The target is a SET domain protein-lysine N-methyltransferase from an alphaproteobacterium. The binder is a nanobody, and both chains are numbered sequentially, without an antibody numbering scheme.

Target sequence: MLLVPTQVRPSSIQGLGLFSTAPIAKGTITWTFNPHFDLVFTVAQVEAMPPIQKALLRHHGYLSTALGKFVFCVDDARFWNHSSDCNNGEILLPGEIEASNVALRDIAAGEELTVDYRTFDGKDSDAGASWLTR

Starting nanobody: QVQLVESGGGLVQAGGSLRLSCGASGTSSTIYLMGWYRQASGKQRELVASILNDGSTYYADSVKGRFTISRDNAKNTVYLQMNSLKPEDTAVYYCKAILLADNRVYDYWGQGTQVTVSS

The predicted pose of the binder on its target:
């Protein structure tokens, strides 16, 4: 679930991207997992999905290692792009099972929000698909 | 690189007190999160207490009201005041620090300090 005001725009990185509409201070939690807001699917549920729904989940969702389940962000967080020069990082806050996103520096209004997917921890899934793993 | 040095562990009788300290060196930046974990023999490491650079605190339920975490941002040092100690508080206590870098979150751990509470 997004915790900061954003909009979706064409990205210079790829496709659509997630852009801040307000200044964000370093150390702000910009995204957190909310089990009452974000959708969660078991491996069995994903395997039972029609191909169209699996393709949507593969495009916008991720496999959570901590939950052992697939997560689909129902808000615009699903448009978060990768960059090696990212402005957000993954942090496991006290008492959390699923990691949150934290601003690594001050972020201007209108700046694209990015994360480095290569810093995500994950195990390979035997589902036979290349999933973004977090 | 950041190095964490713990001190203040030792042997104490039940009902006694100890104060743990952990200093961070190797950075001029304020550490984002500092905290304490503990590991009893044959158990998993568990979070005890943590404190953010803004002073926000977290405590495990087992230590609430007995332990107090504090920090000195200028020295990048975290303290754990442990009062009313119980034999079940016996563990190796580890300092943890989280530093926010330009493009990454870094986690650092200390070597640990033994706390033993005798009945």
């Amino acid at each position: 679930m997004l915790l900061v005001p954003t909009q979706v725009r064409p990205s210079s990185i790829q496709g659509l991207g997630l852009f801040s509409t307000a200044p964000i201070a370093k150390g702000t939690i910009t995204w957190t997992f909310n089990p009452h807001f974000d959708l969660v699917f078991t491996v069995a549920q994903v395997e039972a999905m029609p191909p169209i729904q699996k393709a949507l989940l593969r495009h916008h969702g991720y496999l959570s290692t901590a939950l052992g389940k697939f997560v689909f962000c129902v808000d615009d967080a699903r448009f978060w792009n990768h960059s090696s020069d990212c402005n957000n990082g993954e942090i496991l806050l006290p008492g959390e099972i699923e990691a949150s996103n934290v601003a690594l520096r001050d972020i201007a209004a209108g700046e694209e929000l990015t994360v480095d997917y290569r810093t995500f921890d994950g195990k390979d899934s035997d589902a036979g698909a290349s999933w973004l793993t977090r | 690189q950041v190095q964490l040095v713990e001190s203040g562990g030792g042997l104490v009788q039940a009902g006694g007190s100890l104060r743990l300290s952990c200093g961070a060196s190797g950075t001029s930046s304020t550490i984002y999160l500092m905290g304490w974990y503990r590991q009893a023999s044959g158990k998993q490491r568990e979070l005890v207490a943590s404190i953010l650079n803004d002073g926000s605190t977290y405590y495990a339920d087992s230590v609430k009201g007995r332990f107090t975490i504090s920090r000195d941002n200028a020295k990048n040092t975290v303290y754990l005041q442990m009062n009313s100690l119980k034999p079940e508080d016996t563990a190796v206590y580890y300092c943890k620090a989280i530093l926010l870098a330009d493009n990454r979150v870094y986690d650092y751990w200390g070597q640990g300090t033994q706390v033993t509470v005798s009945s």

The site comprises target strand residues G89–I91 and V102–A103, with loops that include K26, G27, S84–C86, L92–G95, L104 and R105. All structures and binding outcomes here are computed predictions, with no affinity measurements behind them. Each mutant is compared with the template, the best design so far.

## Mutant 1: Y32→F

Binder Y32, in CDR1, lies against target G27 and I91 and hydrogen-bonds to the G27 backbone. With phenylalanine in its place, the binder is predicted to bind far worse. The model finds no reliable placement. The missing hydroxyl may matter in this template, but there are no contacts to confirm it.

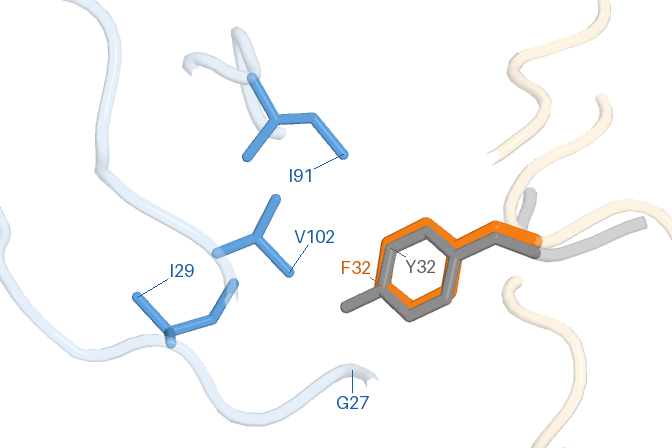
Y32→F near target G27, I29, I91 and V102, with the old side chain gray, the new one orange and target residues blue. Here and below, any dashes link polar atoms that lie close in one sampled model; the discussion ignores those that don't recur across predictions.

## Mutant 2: N103→T

Binder N103, in CDR3, hydrogen-bonds to the backbone of target S84. In simulations, the threonine mutant binds about as favorably as the template, which is retained. T103 only grazes target S84–C86 and L104, while binder V105 gains target E90. The hydrogen bond appears dispensable.

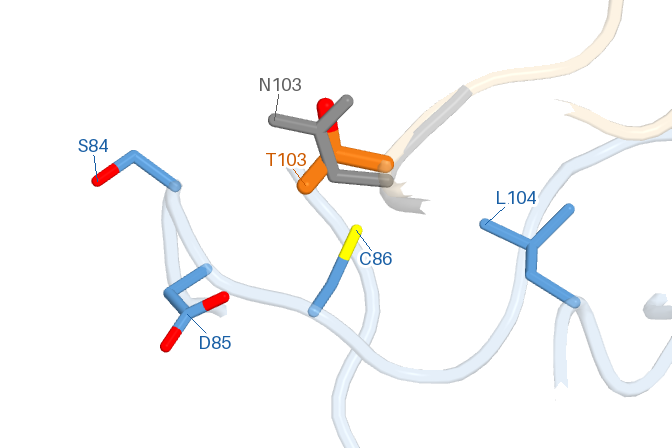
N103→T near target S84, D85, C86 and L104.

## Mutant 3: S28→D

Binder S28, in CDR1, has no lasting contact with the target. The change is predicted to be roughly neutral and is not kept. Aspartate also makes no lasting contact, so its charge probably finds no partner.

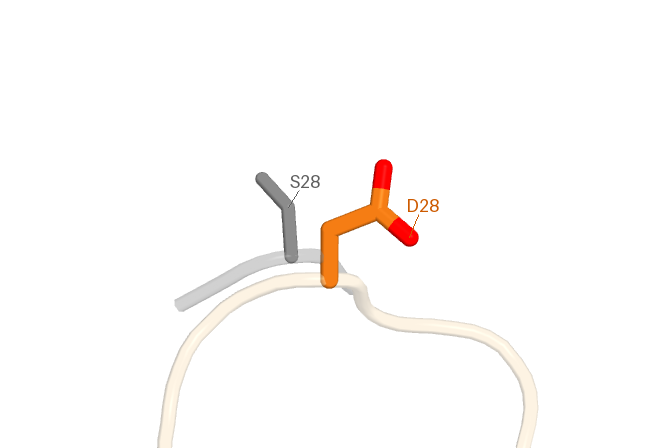
S28→D, with no target residue close enough to draw.

## Mutant 4: Y32→F/D102→S

Binder Y32 contacts target G27 and I91, while the backbone of binder D102, in CDR3, hydrogen-bonds to target R105. The computed verdict is a loss of binding. The complex is again uncertain, although the setback is smaller than with Y32→F alone, suggesting that serine offsets part of it.

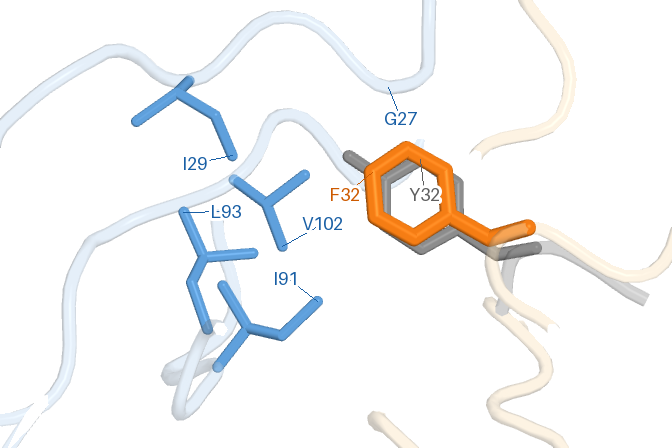
Y32→F near target G27, I29, I91, L93 and V102.

## Mutant 5: Y58→G/D102→S

Binder Y58, in CDR2, rests on target P94, and binder D102 makes its backbone bond to target R105. The predicted effect on binding is favorable, and this mutant becomes the template.

G58 has no lasting contact, S102 merely brushes target C86 and L104, and binder N103 loses its bond to target S84. Binder V105, however, gains target E90 and I91. CDR3 may settle better against the strand, but neither change can take sole credit.

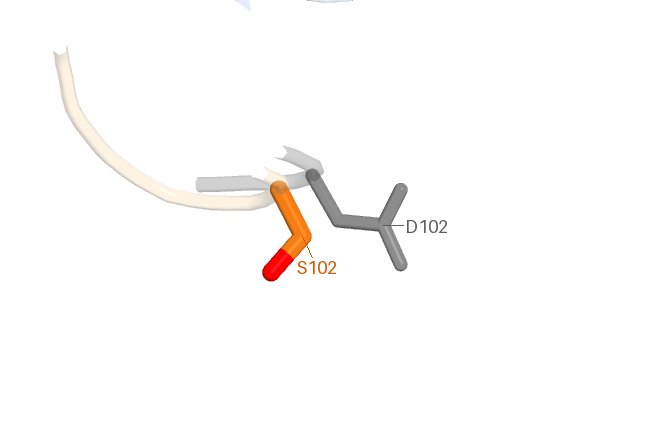
D102→S, with no target residue close enough to draw.

## Mutant 6: L33→F/L100→W

Binder L33, in CDR1, touches target P94, and binder L100, in CDR3, nestles among target K26, V102 and L104. With both aromatics in place, predicted binding is far worse. No dependable complex emerges. Either larger side chain could disrupt a fit that suits leucine.

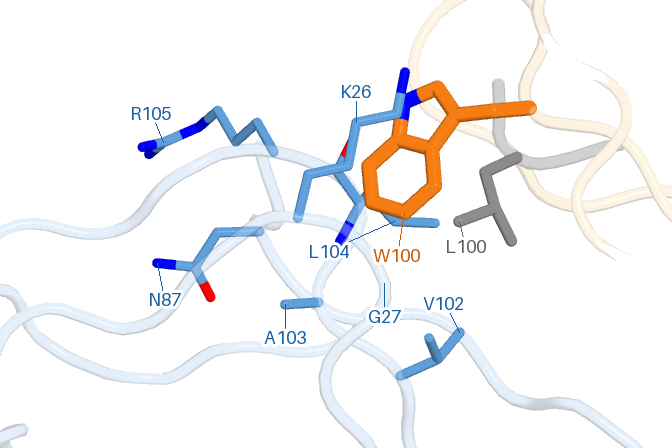
L100→W overlaid on the template's pose, near target K26, V102, L104 and R105.

## Mutant 7: L100→Y/R104→T

Binder L100 contacts target K26, V102 and L104, whereas binder R104, also in CDR3, only skims target L104. In simulations, this mutant binds much less favorably than the template. Its placement is uncertain. Losing the well-packed leucine is the likelier cause, although threonine may contribute.

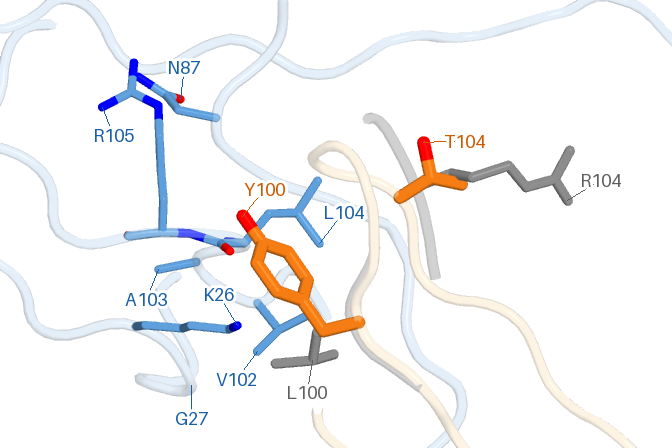
L100→Y/R104→T overlaid on the template's pose, near target K26, V102, L104 and R105.

## Mutant 8: S56→R/R104→K

Binder S56, in CDR2, makes no persistent contact, and binder R104 just reaches target L104. These changes are predicted to help binding, and both enter the template. R56 stays clear of the target, while K104 lies against target T119. The slimmer lysine may fit this edge better, but an indirect effect of R56 remains possible.

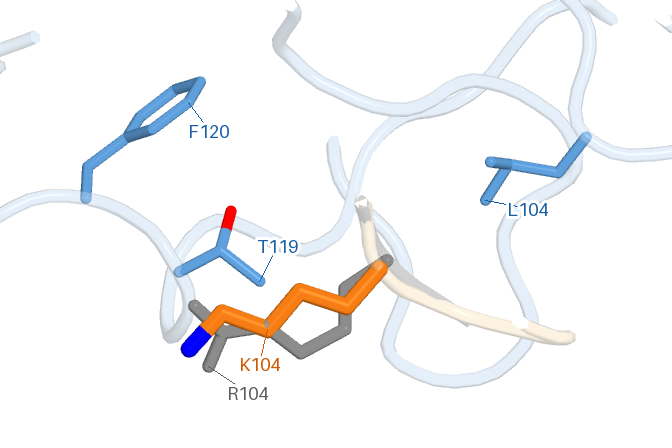
R104→K near target L104, T119 and F120.

## Mutant 9: Y32→M/V105→I

Binder Y32 retains its contacts with target G27 and I91, and binder V105, in CDR3, covers target G89–I91. The computed verdict is essentially no change, so the template stands.

M32 touches G27 and I91 without a hydrogen bond, and I105 trades I91 for target L104. Binder L33 gains I91 and binder L52 gains target L93 and P94. Meanwhile, binder L47 and S50 leave P94, and binder K104 leaves target T119. Gains and losses apparently balance.

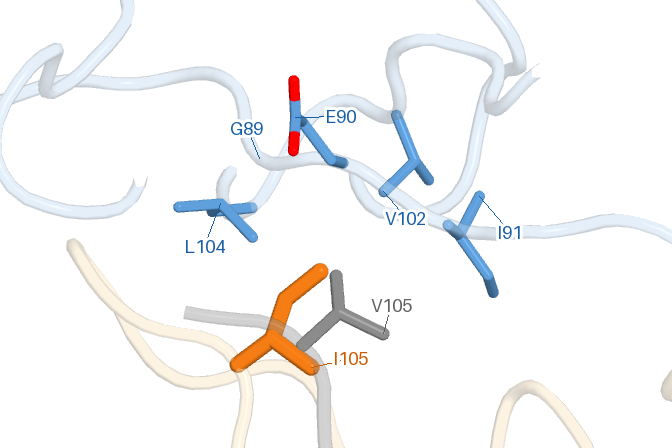
V105→I near target G89, E90, I91, V102 and L104.

## Mutant 10: S50→M/A101→H

Binder S50, in CDR2, sits against target P94, and binder A101, in CDR3, lightly touches target L104. The predicted effect on binding is strongly unfavorable. The model cannot place the binder with confidence. Both changes enlarge small residues, so crowding at either is plausible.

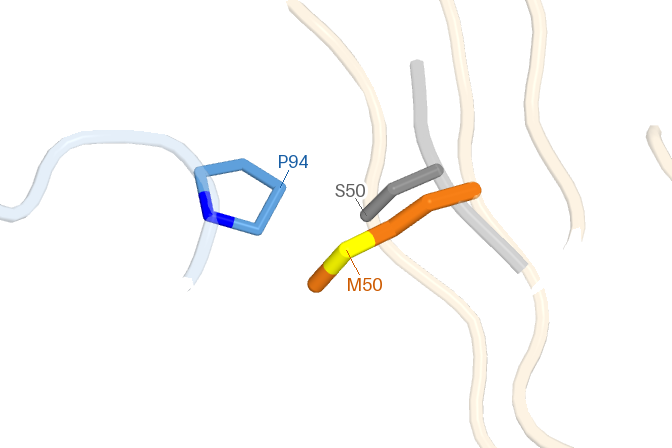
S50→M near target P94.

## Mutant 11: S50→L/L100→R

Binder S50 meets target P94, and binder L100 rests on target K26 and V102. With these changes, the binder is expected to bind far worse. No reliable arrangement is found. Arginine brings positive charge toward a lysine and a nonpolar valine, while leucine may crowd the proline.

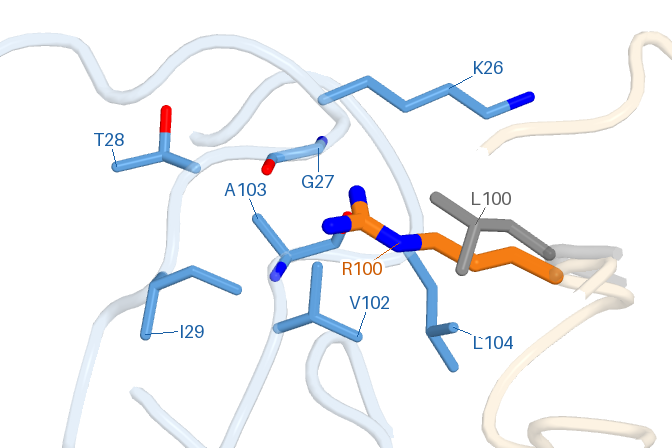
L100→R overlaid on the template's pose, near target K26, G27, V102 and L104.

## Mutant 12: Y32→H/N103→Q

Binder Y32 bonds to target G27 and touches I91, while binder N103 now only grazes target C86, L104 and T119. In simulations, this mutant binds much less favorably than the template. The complex is poorly defined. Histidine may be too polar for the surface around I91, though the longer glutamine could also interfere.

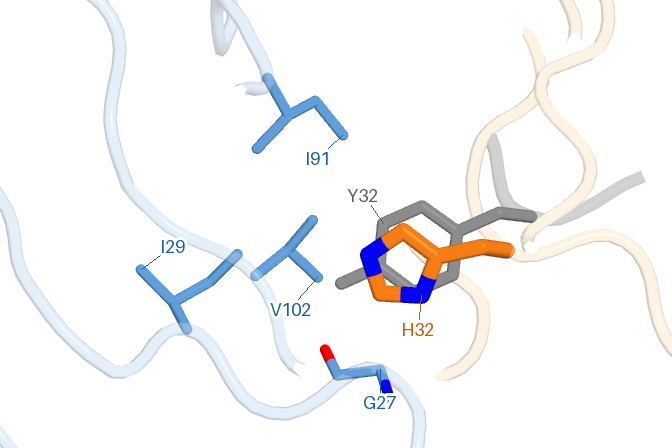
Y32→H near target G27, I29, I91 and V102.

## Mutant 13: L100→E/A101→D

Binder L100 contacts target K26 and V102, and binder A101 brushes target L104. The changes are predicted to hurt binding severely. No credible placement results. Despite the nearby lysine, two carboxylates probably pay heavily for shedding water against valine and leucine.

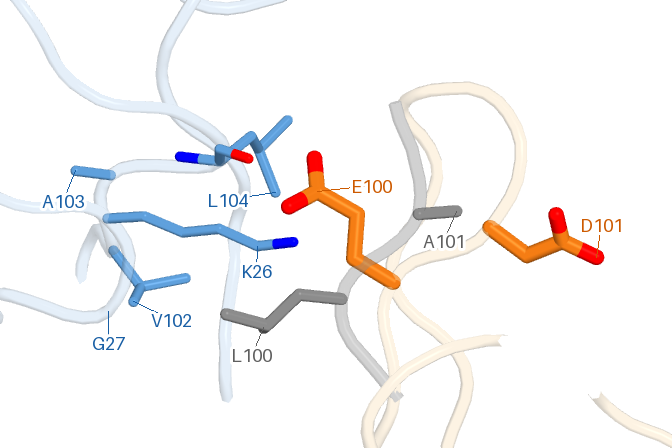
L100→E/A101→D overlaid on the template's pose, near target K26, V102 and L104.

## Mutant 14: Y32→F

Binder Y32 still bonds to target G27 and touches I91, but the template has acquired R56, G58, S102 and K104 since mutant 1. The computed verdict is a gain in binding, and F32 joins the template.

F32 contacts target G27, I91 and now V102. Binder L33 gains I91, and binder L52 gains target L93 and P94. Binder L47 and S50 leave P94, and binder L100 stops packing against target K26. Nonpolar packing seems to outweigh the lost hydrogen bond here. The contacts do not explain why the same change fares so badly in the starting design.

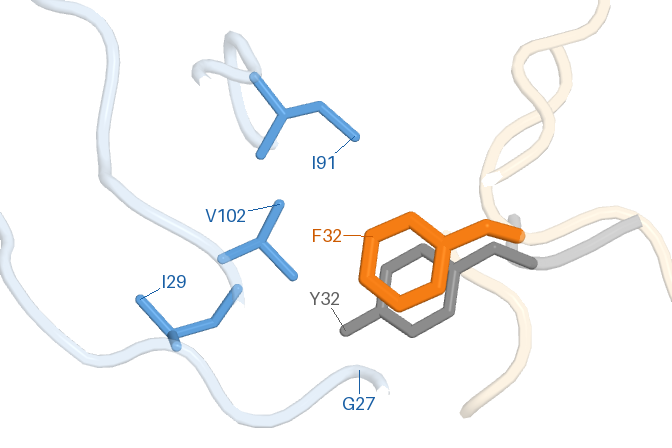
Y32→F near target G27, I29, I91 and V102.

## Mutant 15: L100→A

Binder L100 lies against target V102 and L104, and its backbone hydrogen-bonds to target K26. The predicted effect on binding is strongly unfavorable. The model loses any dependable placement. Alanine could still make the backbone bond, so this single change points to the leucine side chain and its nonpolar fit.

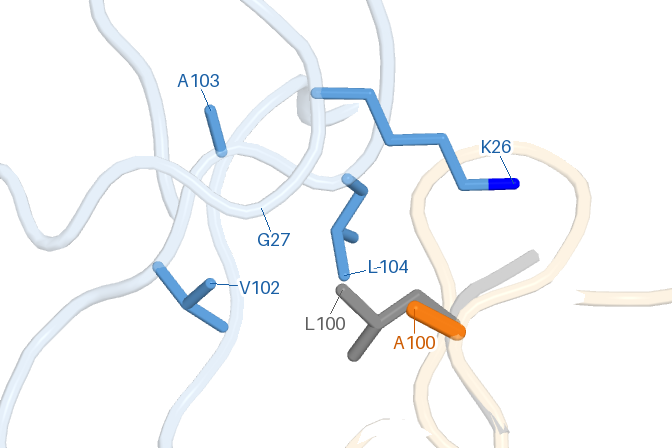
L100→A overlaid on the template's pose, near target K26, V102 and L104.

## What the target favors

The best design is mutant 14, carrying Y32→F/S56→R/Y58→G/D102→S/R104→K. It is predicted to bind far better than the starting nanobody, with moderate confidence in the interface.

Final nanobody: QVQLVESGGGLVQAGGSLRLSCGASGTSSTIFLMGWYRQASGKQRELVASILNDGRTGYADSVKGRFTISRDNAKNTVYLQMNSLKPEDTAVYYCKAILLASNKVYDYWGQGTQVTVSS

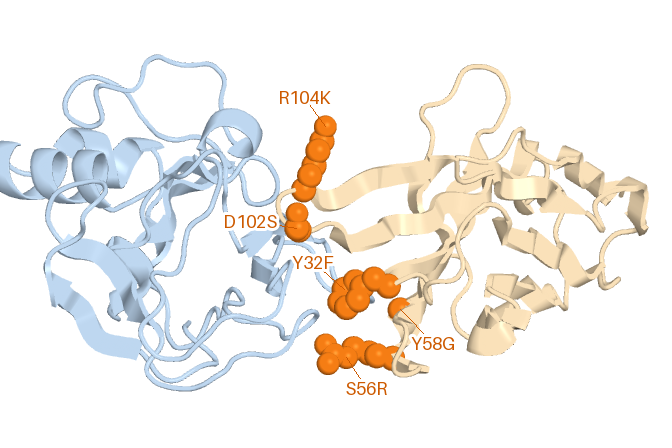
The final complex, with the target pale blue, the binder pale orange and side chains that differ from the start as orange spheres.

The predictions favor a largely nonpolar interface. Binder F32, L33 and I98 gather around target I91, binder L33 and L52 cover target P94, and binder V105 meets target G89. Binder L100 packs against target V102 and L104. At the edges, the backbones of binder L100 and S102 hydrogen-bond to target K26 and R105, respectively, and binder N103 touches target D85.

Leucine is the clearest preference at binder position 100, since every mutant with a smaller, aromatic or charged replacement fares far worse, although only alanine is tested alone. Position 32 favors phenylalanine in the later template, but tyrosine in the starting one. G58 with S102, and R56 with K104, are favored as pairs.

Binder positions 28, 103 and 105 tolerate aspartate, threonine and isoleucine, respectively, in the mutants tested. Larger residues at binder positions 33, 50 and 101 are best avoided, though that evidence comes only from double changes. Above all, the predictions favor keeping charge out of the nonpolar patch at target V102 and L104.